Q: The target is a head-tail adaptor protein from Mycobacteriales.

Target sequence: MPRLLLRDSVTLKIGGGRDENDDPIPTQNVPVRAAVIPISGTEQAQRGRSTSLTTYRLVVADARIEQVTTVIWRTKTYTLEGLPMPYRVGGRHHHYEVLMSLGQG

Starting binder: SHEIRERLKRAFAKAVQRIIRAVDEGEEKGKIDLKEIEKLLEDLKKVFKEMVKNGMKETAVKDIRQFIDYLKEQGQPEVAQLVYEKFKDYLDQ

Co-folded model of the target and the binder:
């Protein structure tokens, strides 16, 4: 069984947006260990000339992934697609998986 | 607006995670409290309806299908069925 390796780093953008009075909510940028695994078209999107949406599987151990809709990876902002779901590997390691793609965040 | 949609996405994820935690706690204790799950599903459905009102129906339905599939994968078909029954009017359309 392959071990989970979190060799990448992403930044979670916690907070942000505006409150009920249209005042900005401060953003907290939290770097976390991650695995970023391409689903399709990754090289094309990274070169900035892709005409298709590039989607990655994001794996993090940090539960704060539940609090965000966007992350920053390699200077680009990604929007989470679907729900971050918790998984166990060998019953010991707890991590979350979610898809992400380039988009408005 | 974008901020409302982002807030609803976070609220929906939080409501789903509450159900997942209740399932995990029940597994550790040897008995899942299905009445607690139903109450948490009522909360989830309130957020779901707000998402529908805000033009996010397709996203919300996709997220519910993801959650049902996740529960089946995790060996919780009874809870998955409760989720399906709660949202079937939207899932069958």
């Amino acid at each position: 069984m392959p071990r989970l390796l979190l060799r990448d780093s992403v930044t979670l953008k916690i907070g942000g947006g505006r409150d009920e009075n249209d005042d900005p909510i401060p953003t907290q940028n939290v770097p976390v260990r991650a695995a970023v695994i391409p689903i399709s078209g990754t090289e094309q999107a990274q070169r900035g000339r892709s005409t298709s949406l590039t989607t990655y599987r994001l794996v993090v151990a940090d539960a704060r992934i539940e609090q965000v809709t966007t992350v920053i990876w390699r200077t680009k902002t990604y929007t989470l697609e679907g729900l971050p779901m918790p998984y166990r590997v060998g019953g010991r390691h707890h991590h979350y998986e979610v898809l992400m793609s380039l988009g408005q965040g | 607006s974008h901020e409302i949609r982002e807030r609803l996405k976070r609220a929906f994820a939080k409501a789903v995670q509450r159900i997942i935690r209740a399932v995990d706690e029940g597994e550790e204790k040897g008995k899942i409290d299905l009445k607690e799950i139903e109450k948490l599903l009522e909360d989830l459905k309130k957020v779901f309806k707000e998402m529908v009102k805000n033009g996010m129906k397709e996203t919300a339905v996709k997220d519910i299908r993801q959650f049902i599939d996740y529960l089946k994968e995790q060996g919780q078909p009874e809870v998955a069925q409760l989720v399906y029954e709660k949202f079937k009017d939207y899932l069958d359309q």

A: Every structure and every effect on binding here is computed, a judgment from a predicted interface rather than a measurement.

Q: Consider Gln74→Tyr, in the binder's third helix. Does it raise, lower, or preserve predicted binding?

A: Lowers it. Gln74 only grazes the target's Tyr87, while the larger ring rests against Tyr87 and Arg88. But in the binder's first helix, Glu3 and Glu6 stop packing against the target's Gly17 and Thr69, so the local gain may cost fit elsewhere. The starting design remains the parent, the best so far, on which each round builds.

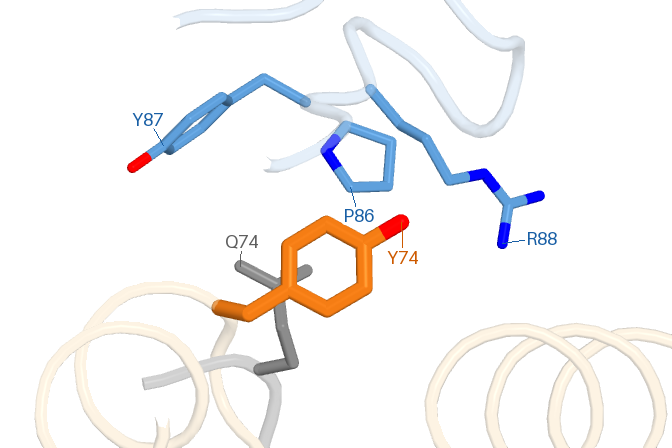
Gln74→Tyr beside the target's Tyr87 and Arg88, with the old side chain gray, the new one orange and target residues blue. Dashes in these pictures mark polar contacts in a single prediction; the description keeps to bonds found in a majority of the models.

Q: What's the predicted effect of Glu6→Asp with Gln17→Met, both in the first helix?

A: Positive. Asp6 keeps the hydrogen bond and packing with the target's Thr69. Met17 gives up a hydrogen bond to the target's Pro84 backbone but lies against Glu66, Pro84 and Pro86. A flexible nonpolar chain plausibly suits those proline rings, though neither mutation is tested alone. Both enter the parent.

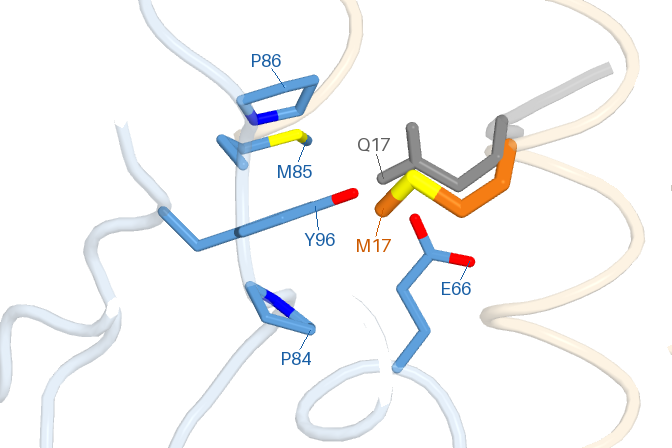
Gln17→Met near the target's Glu66, Pro84 and Pro86.

Q: Do Glu3→Lys and Glu73→Val render the binder less effective?

A: Yes, less effective, as modelled. Glu3 touches the target's Gly17, whereas Lys3 puts a positive charge near the target's Arg18, probably causing repulsion. In the third helix, Val73 also loses a faint contact with the target's Tyr87.

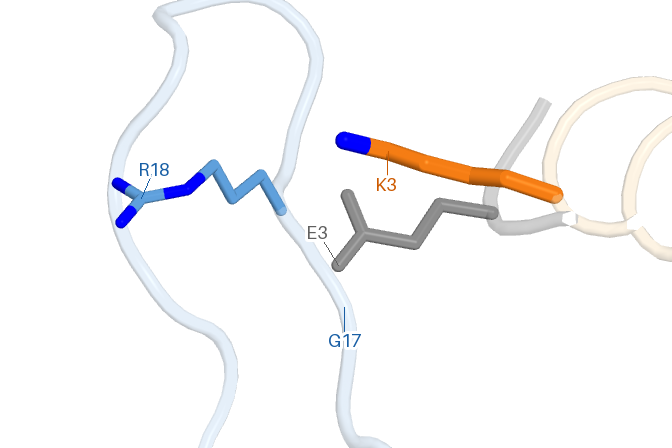
Glu3→Lys near the target's Gly17 and Arg18.

Q: Consider Ala13→Lys, in the first helix. Does predicted binding rise, fall, or hold?

A: It falls. Alanine just brushes the target's Glu66 and Leu83. Lysine hydrogen-bonds to the backbone of the target's Val68 and meets Leu83 and Pro84. These gains don't explain the decline, though confining a long, charged chain beside nonpolar residues may be costly.

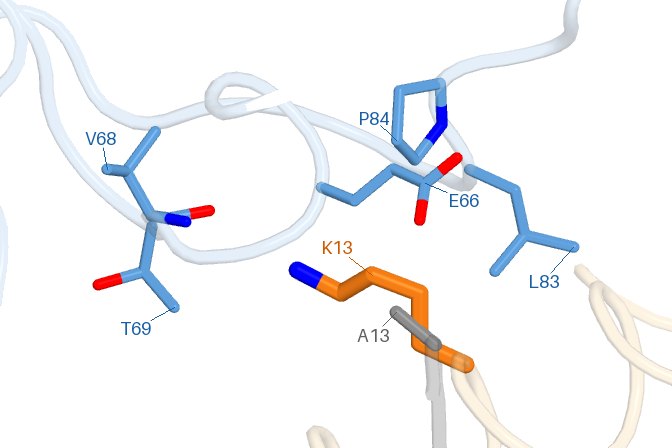
Ala13→Lys among the target's Val68, Leu83 and Pro84.

Q: What's the expected effect of Ile20→Val with Tyr70→Trp?

A: Neutral. In the third helix, Trp70 covers the target's Met85, Pro86 and Tyr87 as tyrosine does, keeping the hydrogen bond to the Pro86 backbone. The shorter Val20, in the first helix, mostly loses hold of Pro86. Elsewhere, polar contacts appear and some packing goes, perhaps cancelling out. The parent stays.

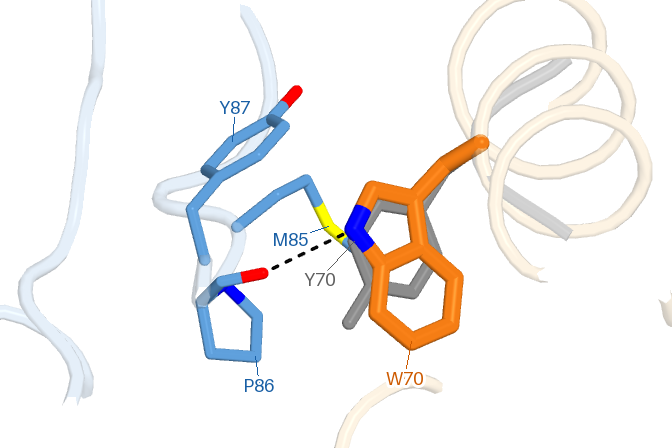
Tyr70→Trp beside the target's Met85, Pro86 and Tyr87.

Q: Do Lys9→Pro and Glu73→Leu make the binder less effective?

A: Yes, far less, by prediction. The binder's Lys9 lies against the target's Thr69. Proline loses that contact, and Asp6 stops packing there too. Lacking a backbone NH, proline may distort the first helix, although Leu73 also drops the light touch on the target's Tyr87.

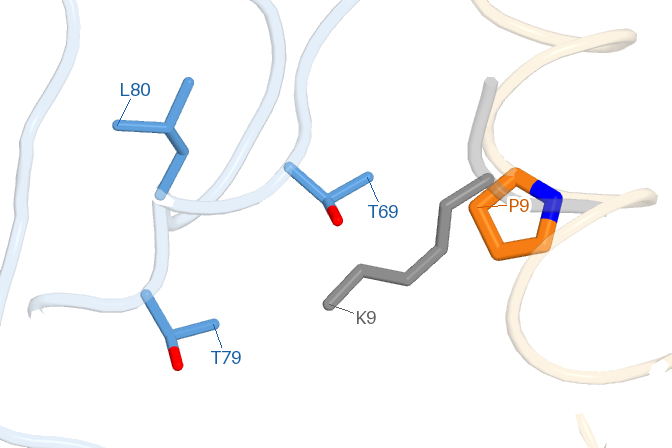
Lys9→Pro near the target's Thr69.

Q: Consider Glu3→Thr with Gln74→Leu. Do they raise, lower, or preserve predicted binding?

A: They lower it. Thr3 no longer holds the target's Gly17, and Leu74 loses glutamine's marginal contact with the target's Tyr87. Either loss could contribute.

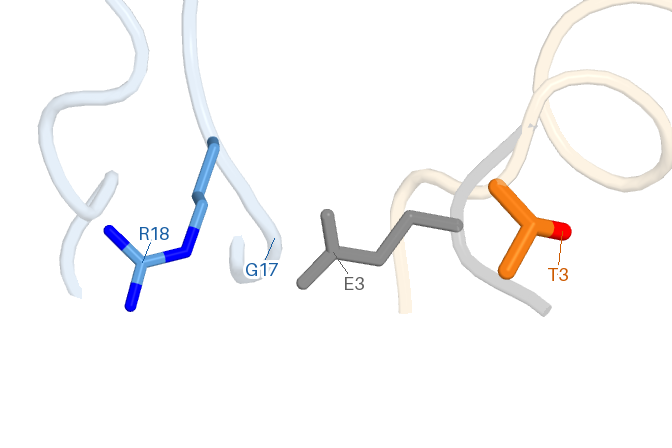
Glu3→Thr near the target's Gly17 and Arg18.

Q: What's the computed effect of Arg7→Asp with Gln66→Ile?

A: Strongly negative. No reliable bound arrangement emerges, so only the old contacts offer clues. In the first helix, Arg7 skims the target's Arg18, Asp19 and Glu20, where aspartate might meet repulsion from the acids. In the third, Gln66 sits against the target's Leu83 and Met85 and hydrogen-bonds to the Leu83 backbone, which isoleucine's side chain cannot do.

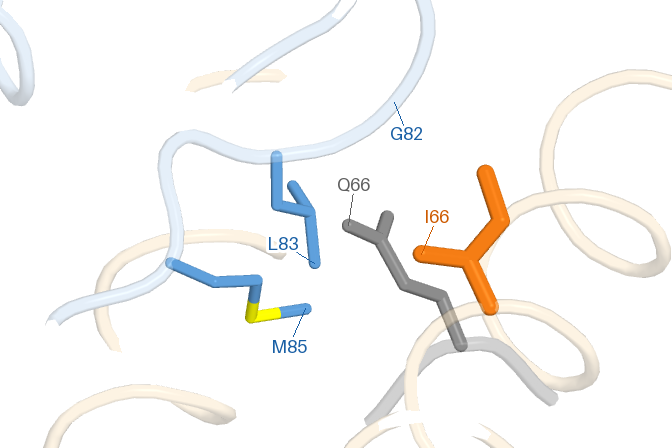
Gln66→Ile beside the target's Leu83 and Met85.

Q: Do Glu3→Asn and Phe67→Trp leave the binder less effective?

A: Yes, predicted binding drops sharply, and the binder's placement becomes uncertain. Asparagine removes the negative charge near the target's Gly17 and Arg18. Phe67, in the third helix, leans on the target's Met85, where tryptophan may be too bulky. Their effects can't be separated.

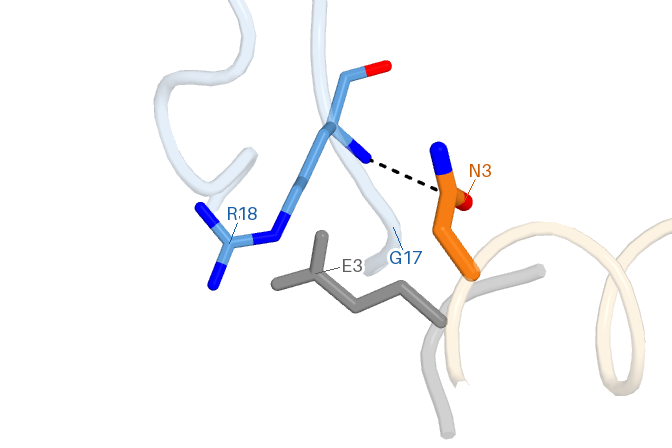
Glu3→Asn near the target's Gly17 and Arg18.

Q: Consider Glu73→Arg alone. Does it raise, lower, or preserve expected binding?

A: Lowers it. Arginine turns a glancing contact with the target's Tyr87 into a hydrogen bond, and the binder's Met17 gains contact with the target's Met85, so the contacts don't account for this. Every replacement for Glu73 so far removes its negative charge, which may matter.

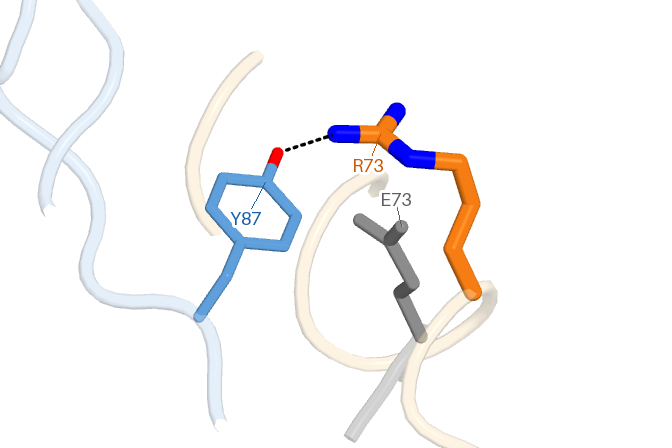
Glu73→Arg beside the target's Tyr87.

Q: What's the predicted effect of Arg21→Phe with Gln66→His?

A: Strongly negative, with no dependable model of the complex. Phenylalanine cannot make the salt bridge from Arg21, in the first helix, to the target's Glu66. Histidine's rigid ring may miss the bond that the binder's Gln66 makes to the target's Leu83 backbone. Either could be responsible.

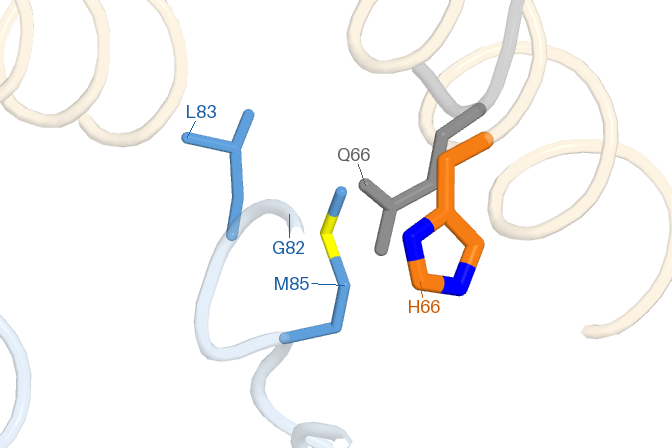
Gln66→His beside the target's Leu83 and Met85.

Q: Do Met17→Gln and Asp63→Asn render the binder less effective?

A: No; about equally effective, as computed. Gln17 keeps the target's Glu66 but lets go of Pro84 and Pro86. Asn63, in the third helix, touches the target's Leu83 just as aspartate does. Shedding a charge beside leucine might offset the lost packing, or both changes may matter little. Neither is kept.

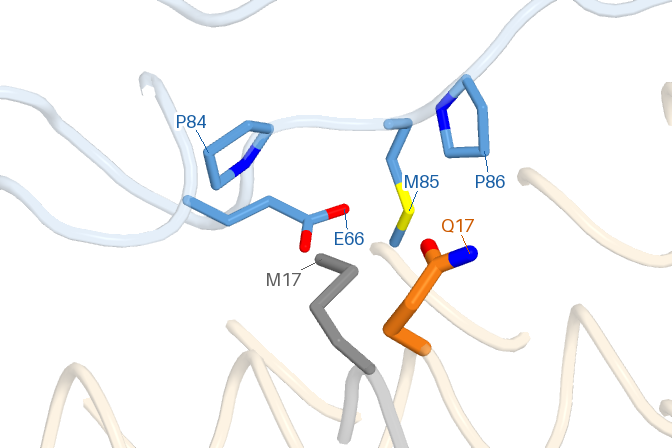
Met17→Gln near the target's Glu66, Pro84 and Pro86.

Q: Consider Arg10→Lys with Asp63→Asn. Does predicted binding rise, fall, or hold?

A: It rises. In the first helix, Arg10 rests on the target's Gln67. Lysine keeps that contact, adds Thr69 and hydrogen-bonds to the Gly15 backbone, perhaps because its smaller tip fits better. Asn63 still meets the target's Leu83 and may share the credit. Both join the parent.

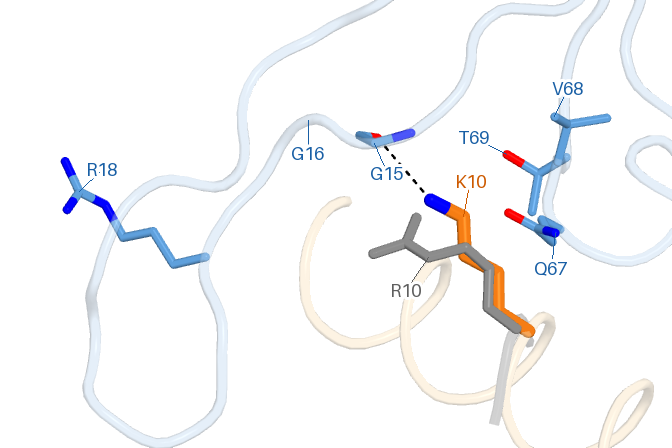
Arg10→Lys among the target's Gly15, Gln67 and Thr69.

Q: What's the modelled effect of Glu3→Ala with Ile20→Thr?

A: Negative. In this parent Glu3 lies against the target's Gly17 and Arg18, and alanine holds neither. Thr20, smaller and more polar than isoleucine, scarcely reaches the target's Pro86. The binder's Met17 and Gln66 also slip off the target's Pro84 and Met85, suggesting a looser fit.

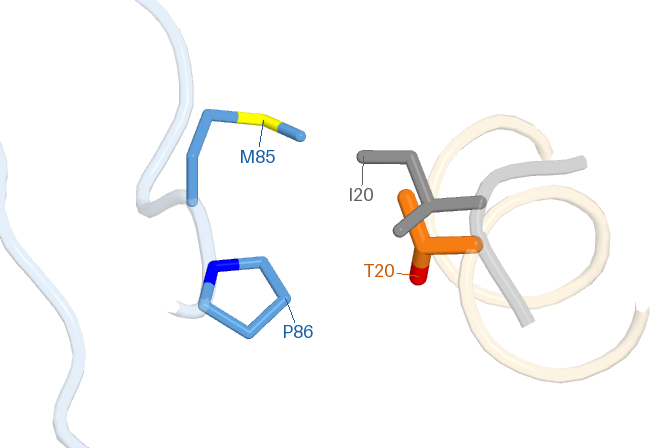
Ile20→Thr near the target's Met85 and Pro86.

Q: Do Arg7→Glu and Tyr70→Leu make the binder less effective?

A: Yes, much less in the prediction, which settles on no convincing complex. Arg7 here hydrogen-bonds to the target's Arg18 backbone, a role glutamate is poorly suited to. Leucine has neither tyrosine's broad ring to cover the target's Met85 to Tyr87 nor a side-chain donor for the Pro86 backbone. Both losses may count.

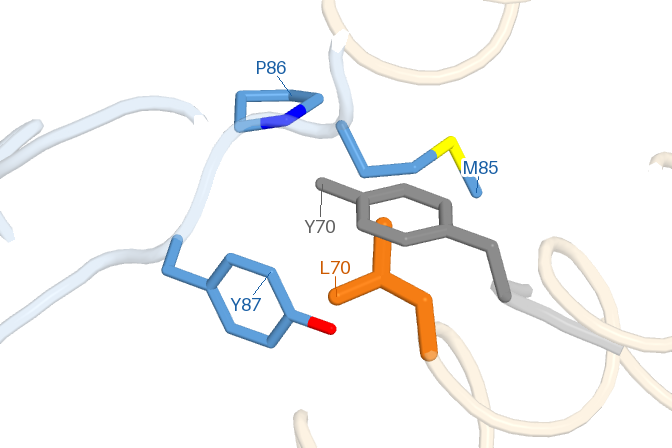
Tyr70→Leu beside the target's Met85, Pro86 and Tyr87.

Q: Consider Glu3→Asp with Phe12→Tyr. Do they raise, lower, or preserve predicted binding?

A: They lower it greatly, leaving the binding geometry in doubt. Aspartate keeps the charge but has less reach toward the target's Gly17 and Arg18. Phe12, in the first helix, contacts the target's Leu83, and a hydroxyl may be unwelcome in that greasy spot.

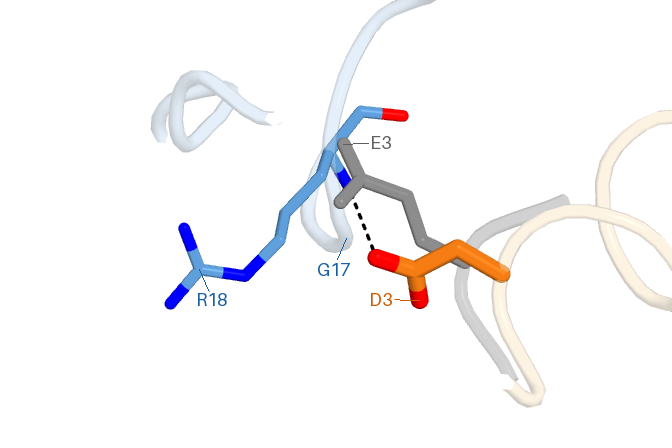
Glu3→Asp near the target's Gly17 and Arg18.

Q: What's the expected effect of Lys10→Arg with Met17→Pro?

A: Strongly negative. Arg10 loses the target's Gly15 and Thr69 and only grazes Gln67. Pro17 keeps the target's Glu66 but loses Pro84 and Pro86. Earlier parents tolerate Arg10, so a proline disrupting the first helix is the likelier main cause.

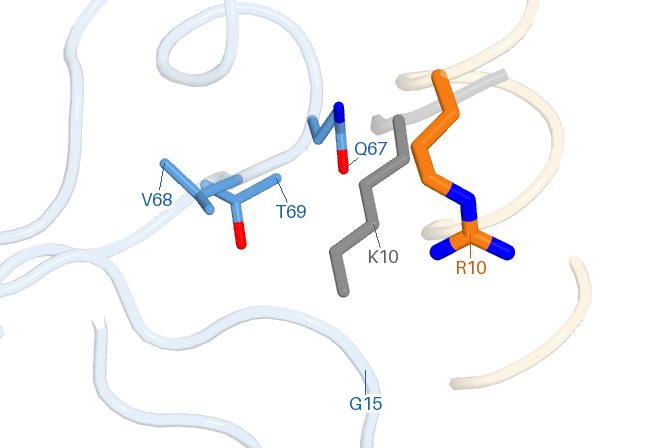
Lys10→Arg near the target's Gly15, Gln67 and Thr69.

Q: Does Ala13→Thr render the binder less effective?

A: No, more effective, by prediction. Where alanine hardly reaches the target's Glu66 and Leu83, threonine sits against Glu66 and Pro84. Given lysine's result, this gap seems to suit a modest, uncharged addition. Thr13 is kept.

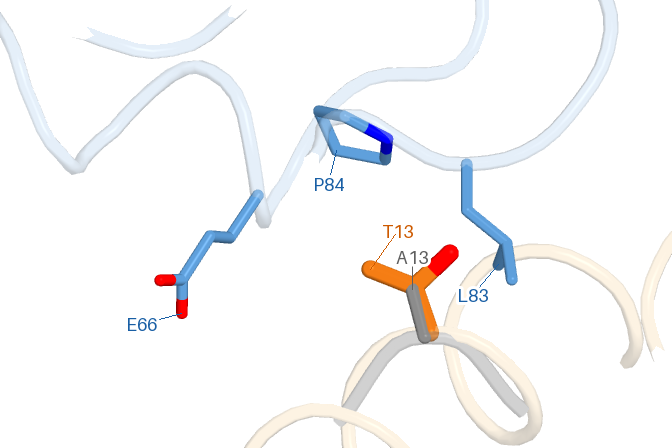
Ala13→Thr among the target's Glu66, Leu83 and Pro84.

Q: Which design comes out best?

A: That one, combining Glu6→Asp, Arg10→Lys, Ala13→Thr, Gln17→Met and Asp63→Asn. Its interface is confidently modelled, and its predicted binding is far better than the starting design's.

Final binder: SHEIRDRLKKAFTKAVMRIIRAVDEGEEKGKIDLKEIEKLLEDLKKVFKEMVKNGMKETAVKNIRQFIDYLKEQGQPEVAQLVYEKFKDYLDQ

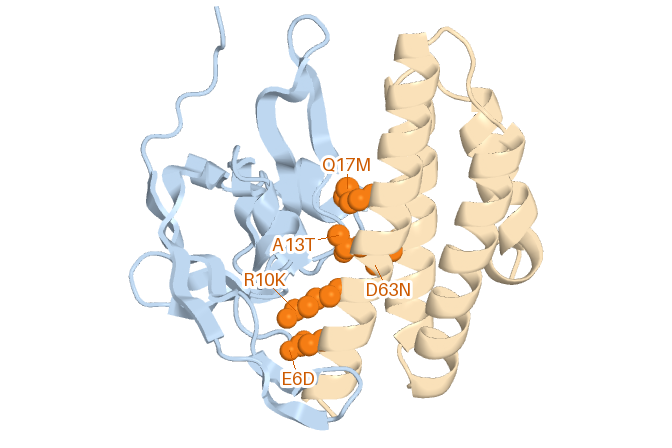
The final complex, with the target pale blue, the binder pale orange and side chains that differ from the start as orange spheres.

Q: What does this target want from a binder?

A: The predictions favor close, mostly nonpolar cover of the target's loop and strand from Leu83 to Tyr87. The binder supplies Phe12, Val16, Met17, Ile20 and Phe67, with compact Thr13 and neutral Asn63 alongside. Gln66 and an aromatic hydrogen-bond donor at 70, tyrosine or apparently tryptophan, also engage the target's backbone.

Around that patch, they favor polar partners. The binder's Asp6, Lys9 and Lys10 gather at the target's Thr69, with Lys10 also bonding to Gly15. The binder's Arg21 pairs with the target's Glu66, and its Asp24 and Glu27 with the target's Arg88.

They disfavor lysine at binder position 13, arginine at 73 and tyrosine at 74, despite the added contacts. With less certainty, since these mutations come in pairs, they argue against prolines in the first helix, acids at 7, leucine at 70, and replacing Glu3, Phe12, Arg21, Gln66 or Phe67.